Interviewer: The target is ThiamineS protein from Actinomycetes: MASDPGENRSSATPVTVRFWAAARAAAGVTEAGVSAATVGEARAELVRRIPDLEPLLPLCSVLVDGVRADVDHPLTPGSVIEVLPPFAGG

The starting antibody Fv, numbered sequentially along its heavy (H:) and light (L:) chains, is: VH: EVQLVESGPGLVQPSQSLSITCTVSGFSLTSYNVHWVRQSPGKGLEWLGVIIPGGYTHYNAAFISRLSITKDNSKSQVFFKMNSLQPNDTAVYYCDRMDDYDQGFAYWGQGTLVTVSA VL: DVLMTQSPLSLPVSLGDQASISCRSSQTVFEFDGDSMLEWYLQKPGQSPKLLIYKASNRAYGVPDRFSGSGSGTDFTLKISRVEAEDLGVYYCFQLDPDVLTFGGGTKLEIK

Predicted structure:
């Protein structure tokens, strides 16, 4: 009768988010585990957990397993998302 | 035309604070990072820190305890403050705009010499 | 704490010679989207540094094609195929790890 949290869990995939530089300071941690199907979903979950990231994340570049990714980029089990605020790039 | 111009005190006494203003033109501080670098005979070029859009900062670990970078977007100014200066902090101080990952441009100010006398 | 060691410290040349400058990192240089985040700058006397090469091998805007960069991992090289008088000055490599940004010690390119 009661439909419940298991049904709300999408096809989300456990992934690790690694924070660099100013993003690490804002997150308060070096890494966080997130279950999400896309980069965009991972970002939304991070903002829910760590509201201080909300104004920063749109400024950041994101790598998924070393490759630049946009919000629609799909995630696979064990993916590593790296959050890099703008820095010197020549 | 992109420009950055540093304005500093020239001479600073030991243990005092250094304040430098970087005035930028040709771009908005809401869109680009500004970095600080110094150049001295003993240490060469040293990256000191960055302020990014949104006002977030990241500092060289060796300087984090005494360095503060802030800005006023509406005045197009970035403020560099470093405490507890010693003679080995004598250097030319630069502000610069290094573009993001895919650029082929970098813009540096002309630099301002800061001398810490004994 | 990424140390960047350049060699040689001084490189005397005749105009028209090829020049080769080495930069070695104490650890693998940070890679972003498959590119090594390594730059080369030239500082001429009395001037601020100017960007020559980014991502190890890409020439910055307006840089002549006699300049070329190569390398990956920990070893990087800047070559000048035919040195001109305007190329004289101090060359610096610069690595851009997101947490730690480090310049090499410099290589002075000068006339014999």
């Amino acid at each position: 009768m009661a439909s419940d949290p298991g049904e709300n869990r999408s096809s989300a995939t456990p992934v690790t988010v690694r924070f660099w530089a100013a993003a690490r300071a804002a997150a308060g941690v070096t890494e966080a585990g997130v279950s999400a199907a896309t980069v965009g979903e991972a970002r939304a979950e991070l903002v829910r957990r760590i509201p201080d990231l909300e104004p920063l994340l749109p400024l950041c570049s994101v790598l998924v397993d070393g490759v630049r990714a946009d919000v629609d980029h799909p995630l696979t089990p064990g993916s590593v998302i790296e959050v890099l605020p703008p820095f010197a790039g020549g | 035309e992109v420009q950055l111009v540093e304005s500093g005190p020239g001479l600073v006494q030991p243990s005092q604070s250094l304040s430098i203003t970087c005035t930028v033109s040709g771009f908005s501080l809401t869109s680009y990072n500004v970095h600080w670098v110094r150049q001295s005979p003993g240490k060469g070029l040293e990256w000191l820190g960055v302020i990014i859009p949104g006002g977030y900062t990241h500092y060289n670990a060796a300087f984090i305890s005494r360095l503060s970078i802030t800005k006023d977007n509406s005045k197009s100014q970035v403020f560099f403050k470093m405490n507890s200066l010693q003679p080995n902090d004598t250097a030319v101080y630069y502000c610069d705009r290094m573009d993001d990952y895919d650029q082929g441009f970098a813009y540096w100010g002309q630099g301002t010499l800061v001398t810490v006398s004994a | 704490d990424v140390l960047m060691t350049q060699s040689p410290l001084s490189l005397p040349v005749s105009l028209g010679d090829q020049a080769s400058i080495s930069c070695r990192s104490s650890q693998t240089v940070f890679e972003f989207d498959g590119d090594s985040m390594l730059e080369w700058y030239l500082q001429k006397p009395g001037q601020s540094p100017k960007l020559l090469i980014y991502k190890a091998s890409n020439r910055a805007y307006g840089v002549p094609d006699r300049f070329s960069g190569s390398g990956s991992g920990t070893d990087f090289t800047l070559k000048i195929s035919r040195v001109e008088a305007e190329d004289l000055g101090v060359y610096y490599c610069f690595q851009l790890d997101p947490d730690v940004l480090t310049f090499g010690g410099g290589t002075k390119l000068e006339i014999k």

Designer: Every structure here, and every gain, loss or tie, is computed rather than measured.

Interviewer: What happens in trial 1, with H:Q103E and L:L96Q?

Designer: Predicted affinity falls. The leucine in CDR-L3 rests against target F87 and A88, whereas the more polar glutamine only grazes F87. H:103 makes no steady contact either way. Elsewhere, H:Y101 leaves target F87, L:F30 leaves target W20, and H:D102 loses its salt bridge to target R68. The starting design remains the parent sequence.

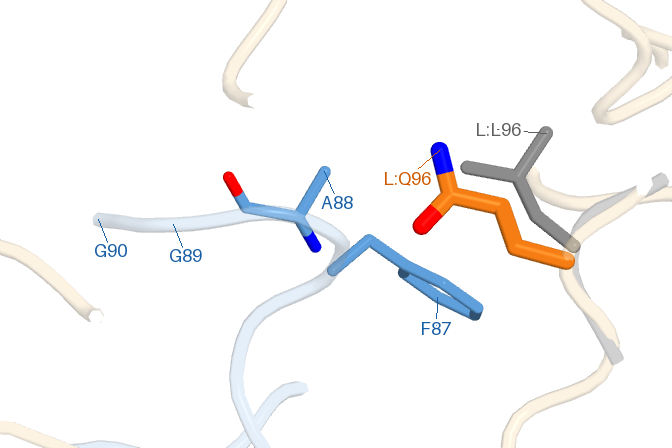
L:L96Q beside target F87 and A88, with the old side chain gray, the new one orange and target residues blue. In every panel, a dashed line is a polar contact in that particular model; the description keeps to bonds found in a majority of the models.

Interviewer: Trial 2 pairs L:F32L with L:P98W.

Designer: This is a far poorer predicted binder, with no reliable pose, and is dropped. In the parent, L:F32 meets target S61, L63 and R68, while L:P98 nestles against target W20, L84 and F87. Tryptophan may be too bulky for that hydrophobic patch.

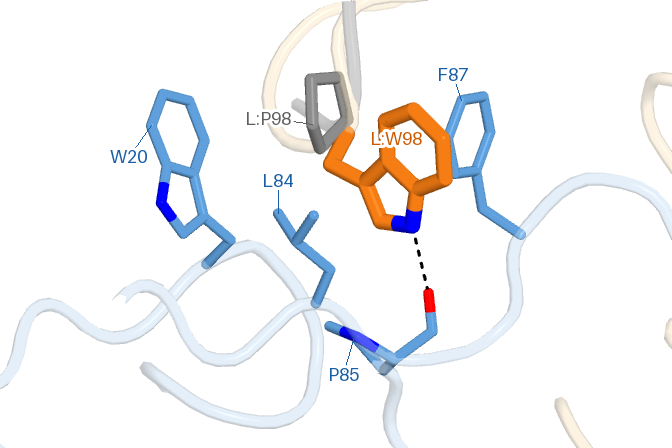
L:P98W with target W20, L84 and F87.

Interviewer: And H:D100S with H:Y101D in trial 3?

Designer: Predicted affinity holds about level, so the parent stays. In CDR-H3, H:100 merely shifts from brushing target G89 to brushing A88. H:101 gives up target F87, and the H:D102 salt bridge disappears, suggesting that neither contact is essential.

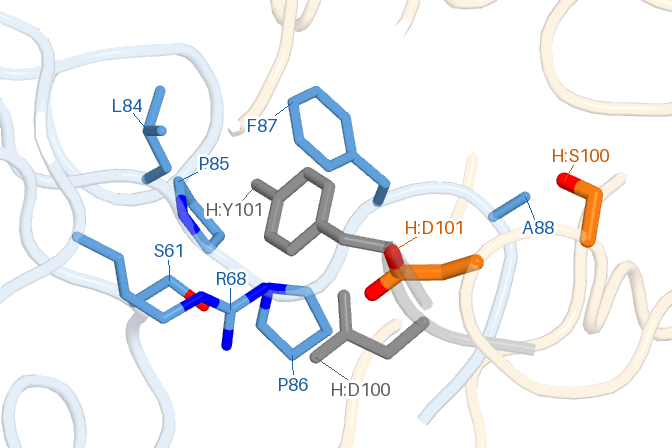
H:D100S and H:Y101D with target R68, F87 and A88.

Interviewer: Trial 4 combines H:D100T, H:Q103N, L:F30Y and L:F32E.

Designer: Predicted affinity falls sharply, leaving the pose uncertain and the parent unchanged. The heavy-chain positions contribute little contact, but L:F30 lies against target W20 and L84. A hydroxyl there, or a charge at L:32 near target L63, could be costly to bury.

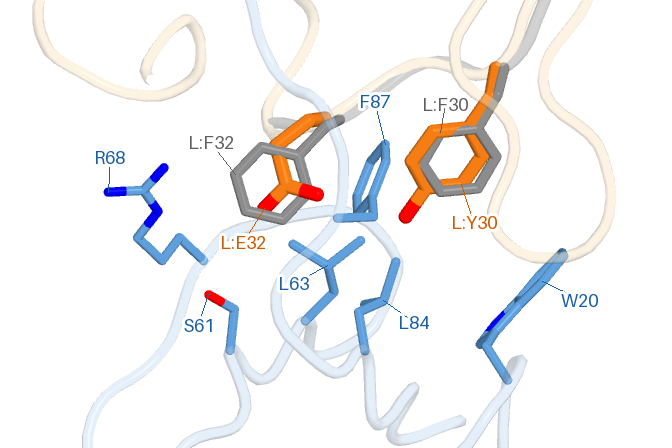
L:F30Y and L:F32E, overlaid on the parent's pose, with target W20, L63, R68 and L84.

Interviewer: How about trial 5: H:N33M, H:M98I, H:Q103Y and L:P98E?

Designer: It is a much poorer predicted binder and is set aside without a dependable pose. Methionine cannot replicate the side-chain hydrogen bonding of H:N33, which binds the backbone of target P86. Isoleucine reshapes the contact with target A88, and glutamate brings charge to the hydrophobic patch around L:P98. Any of these could matter.

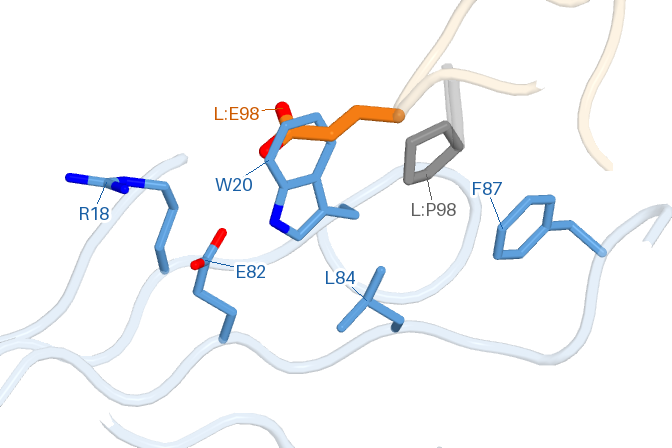
L:P98E, overlaid on the parent's pose, with target W20, L84 and F87.

Interviewer: Trial 6 introduces H:G54R and H:T57P in CDR-H2.

Designer: Predicted affinity falls steeply, no convincing pose emerges, and the parent stands. The original residues only skim target L59 and A22, respectively, so lost contacts explain little. Removing glycine and adding proline may distort the loop.

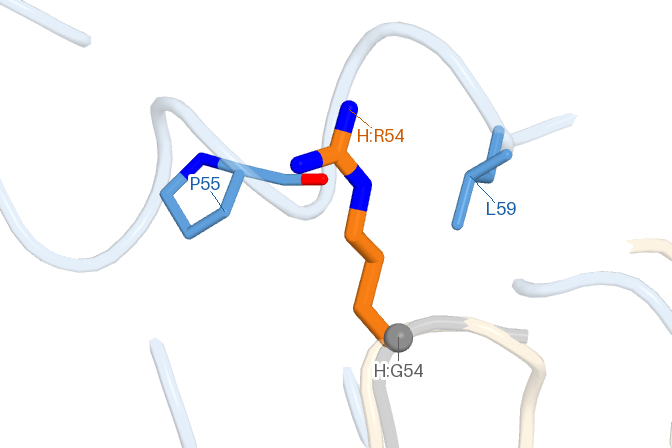
H:G54R near target P55 and L59.

Interviewer: What of H:H35F and L:L96Y in trial 7?

Designer: They make a far poorer predicted binder, which is discarded. Both original residues contact target F87 and A88, and the histidine hydrogen-bonds to the A88 backbone. Phenylalanine cannot supply that bond, and tyrosine may crowd the site, though the new pose is too uncertain to tell.

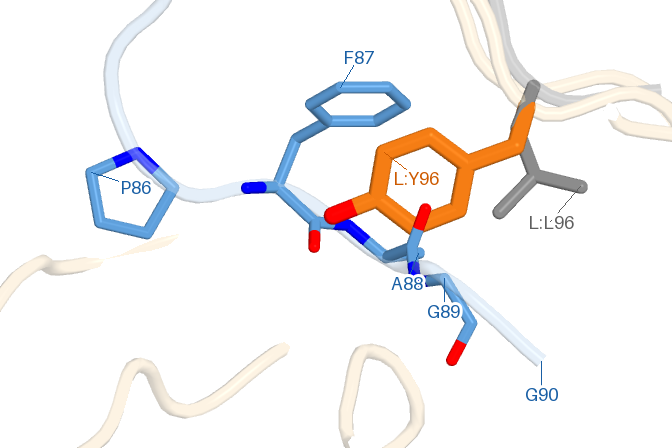
L:L96Y, overlaid on the parent's pose, with target F87 and A88.

Interviewer: Trial 8 tries H:Y56V and L:L96N.

Designer: Predicted affinity falls a long way, with no trustworthy pose, so we keep the parent. H:Y56 leans on L56 in a target helix, which valine may be too short to reach. Asparagine also removes hydrophobic surface beside target F87 and A88.

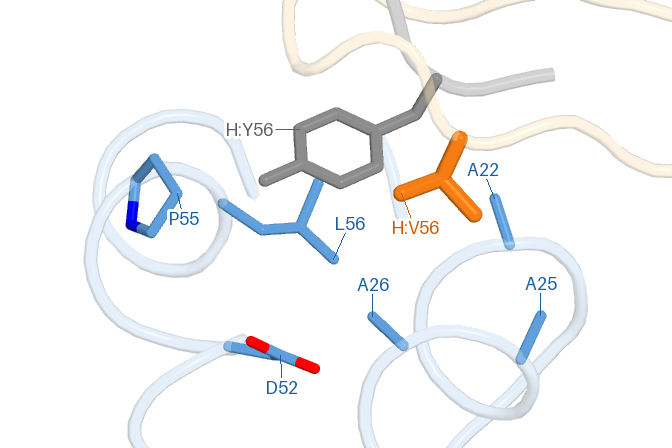
H:Y56V with target A22, P55 and L56.

Interviewer: Trial 9 has H:H58T, H:Q103E, L:S36T and L:L96Q.

Designer: Predicted affinity rises, and this becomes the parent sequence. L:Q96 trades leucine's packing for a hydrogen bond to the target A88 backbone. The smaller H:T58 loosens its contact with target A21, while H:Y56 gains target A22. H:103 and L:36 make no steady contacts, and the contacts of H:P53, H:Y101 and H:D102 fade. Since trial 1 shares the other two mutations, the difference lies with one or both threonines, perhaps through altered loop seating.

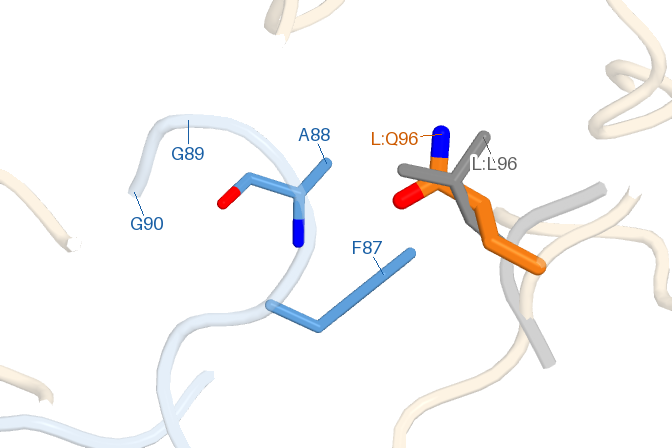
L:L96Q with target F87, A88 and G89.

Interviewer: What do H:Y56F and H:D102L do in trial 10?

Designer: They give a better predicted binder, and both carry forward. The H:56 ring keeps target L56 and L59 and exchanges A22 for P55, a nonpolar surface that plausibly suits phenylalanine. H:102 has no steady contact before or after. H:S31 and H:N33 also gain backbone hydrogen bonds to target G90 and A88, respectively. Neither mutation can be credited alone.

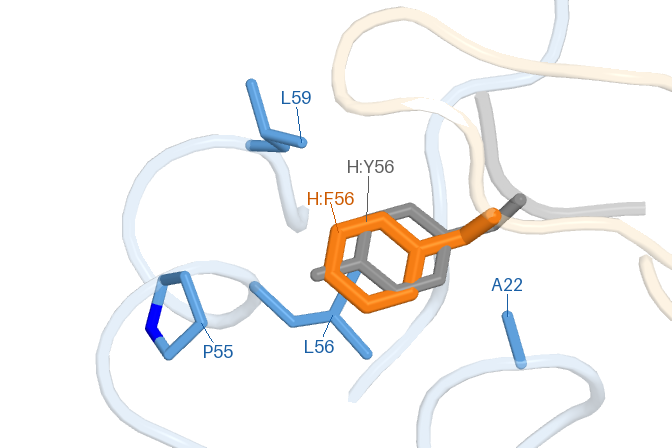
H:Y56F with target A22, P55, L56 and L59.

Interviewer: Trial 11 brings H:I52T and L:D97R.

Designer: Predicted affinity falls heavily, and the pair is rejected with its pose unresolved. H:I52 lightly touches target L56, L59, P85 and P86, nonpolar neighbors that may suit threonine less. L:D97 sits against target W20, where arginine both adds length and reverses the charge.

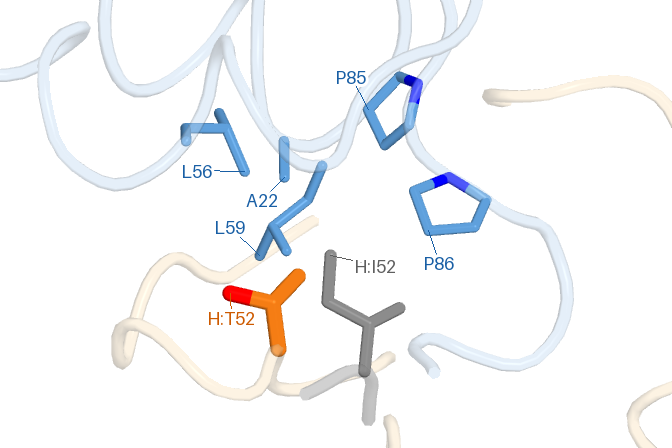
H:I52T among target L56, L59, P85 and P86.

Interviewer: And trial 12, with H:Y32Q, H:F56N, H:T58V and L:Q96Y?

Designer: The result is a far poorer predicted binder with no credible pose, so none is kept. Asparagine removes the ring from target P55, L56 and L59. Valine lacks the hydroxyl of H:T58, which in this parent hydrogen-bonds to the target A22 backbone. The other mutations disturb contacts along target F87 to G89, so the cause remains open.

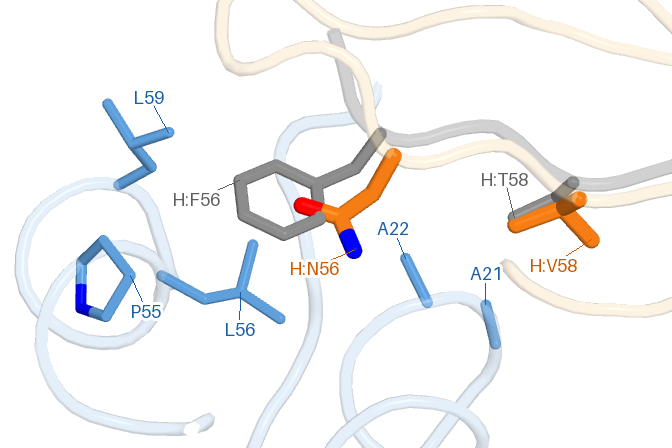
H:F56N and H:T58V with target A21, A22, P55, L56 and L59.

Interviewer: Trial 13 makes H:D100E and L:F32N.

Designer: Predicted affinity rises, giving a new parent sequence. Where aspartate only brushes target A88, the longer glutamate reaches G90, and H:Y32 settles against target G89 and G90. L:N32 retains target F87 but releases S61, L63, R68 and L84. L:D33 gains target V67 while losing a salt bridge to R68. A closer hold on the target's tail may outweigh those losses. Evidently L:32 need not be aromatic.

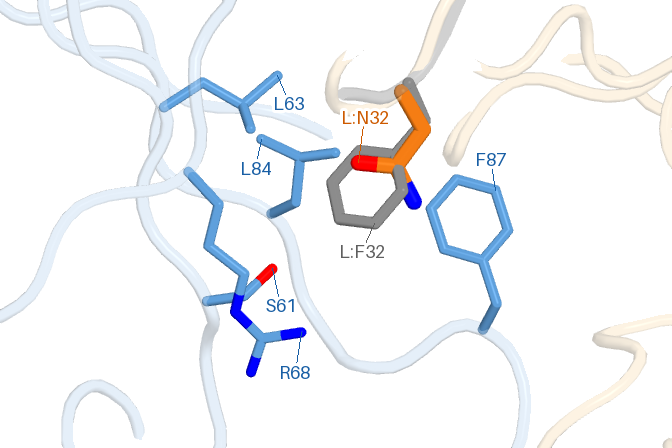
L:F32N with target S61, L63, R68, L84 and F87.

Interviewer: What about H:Y32G and L:D99Y in trial 14?

Designer: Predicted affinity falls markedly, the pose becomes doubtful, and the parent is retained. Glycine strips away the ring covering target G89 and G90. Tyrosine removes the charge of L:D99, which forms a salt bridge with target R24 and also hydrogen-bonds to the target A21 backbone.

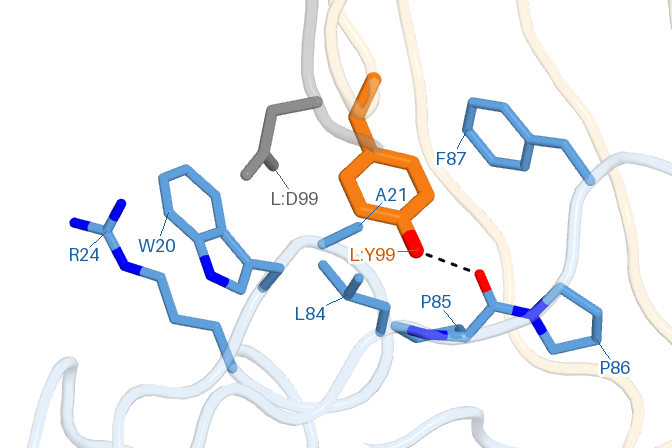
L:D99Y with target W20, A21 and R24.

Interviewer: Trial 15 combines H:Y32E, H:F56Y, L:G34Q and L:D99Q.

Designer: This much poorer predicted binder lacks a reliable pose and goes no further. Again the H:32 ring and L:99 charge are removed together. L:G34 only grazes target G66, though its flexibility may matter. Tyrosine at H:56 works in earlier parents, making it a less likely cause.

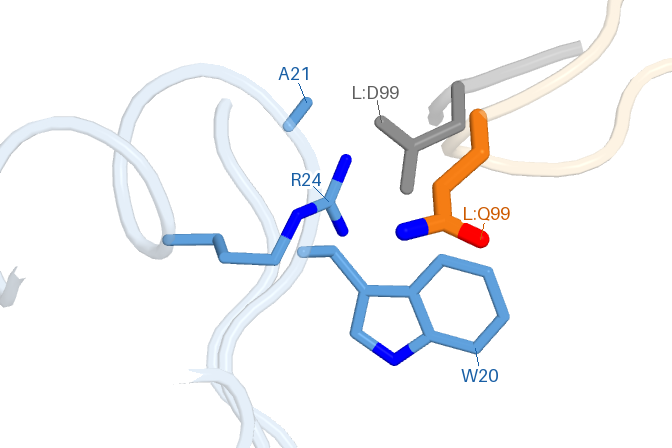
L:D99Q, overlaid on the parent's pose, with target W20, A21 and R24.

Interviewer: And L:P98R with L:D99P in trial 16?

Designer: Predicted affinity falls sharply, with no clear pose, and the parent stays. Arginine puts a long, charged side chain where proline meets target W20, L84 and F87, while the new proline cannot pair with target R24.

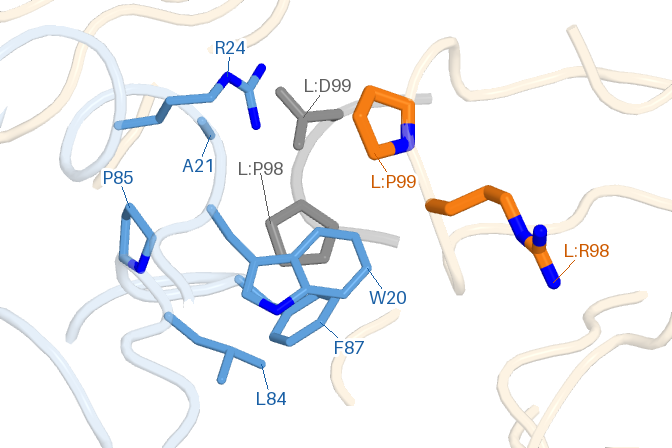
L:P98R and L:D99P, overlaid on the parent's pose, with target W20, R24, L84 and F87.

Interviewer: Which design comes out best overall?

Designer: That of trial 13, a far better predicted binder than the start, with a confidently modelled interface. It carries H:Y56F, H:H58T, H:D100E, H:D102L, H:Q103E, L:F32N, L:S36T and L:L96Q.

Its sequence is: VH: EVQLVESGPGLVQPSQSLSITCTVSGFSLTSYNVHWVRQSPGKGLEWLGVIIPGGFTTYNAAFISRLSITKDNSKSQVFFKMNSLQPNDTAVYYCDRMDEYLEGFAYWGQGTLVTVSA VL: DVLMTQSPLSLPVSLGDQASISCRSSQTVFENDGDTMLEWYLQKPGQSPKLLIYKASNRAYGVPDRFSGSGSGTDFTLKISRVEAEDLGVYYCFQQDPDVLTFGGGTKLEIK

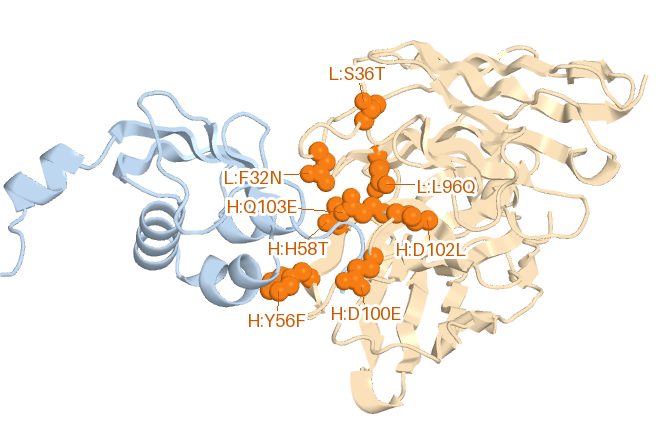
The final complex, with the target pale blue, the binder pale orange and side chains that differ from the start as orange spheres.

Interviewer: So what does this target want from a binder?

Designer: The predictions favor a close grip on the target's tail, P86 to G90, with hydrogen bonds to its backbone from H:S31 and H:N33, a ring at H:32 and glutamate at H:100. Target W20, L84 and F87 suit nonpolar partners such as L:F30 and the compact L:P98. Target P55, L56 and L59 suit an aromatic H:56, and target R24 an acidic L:99. Salt bridges to target R68 appear dispensable.

The predictions disfavor bulk or charge at L:98, tyrosine at L:96, a small side chain at H:56, and losing the L:99 charge. Because every trial combines mutations, these single-position preferences remain inferences.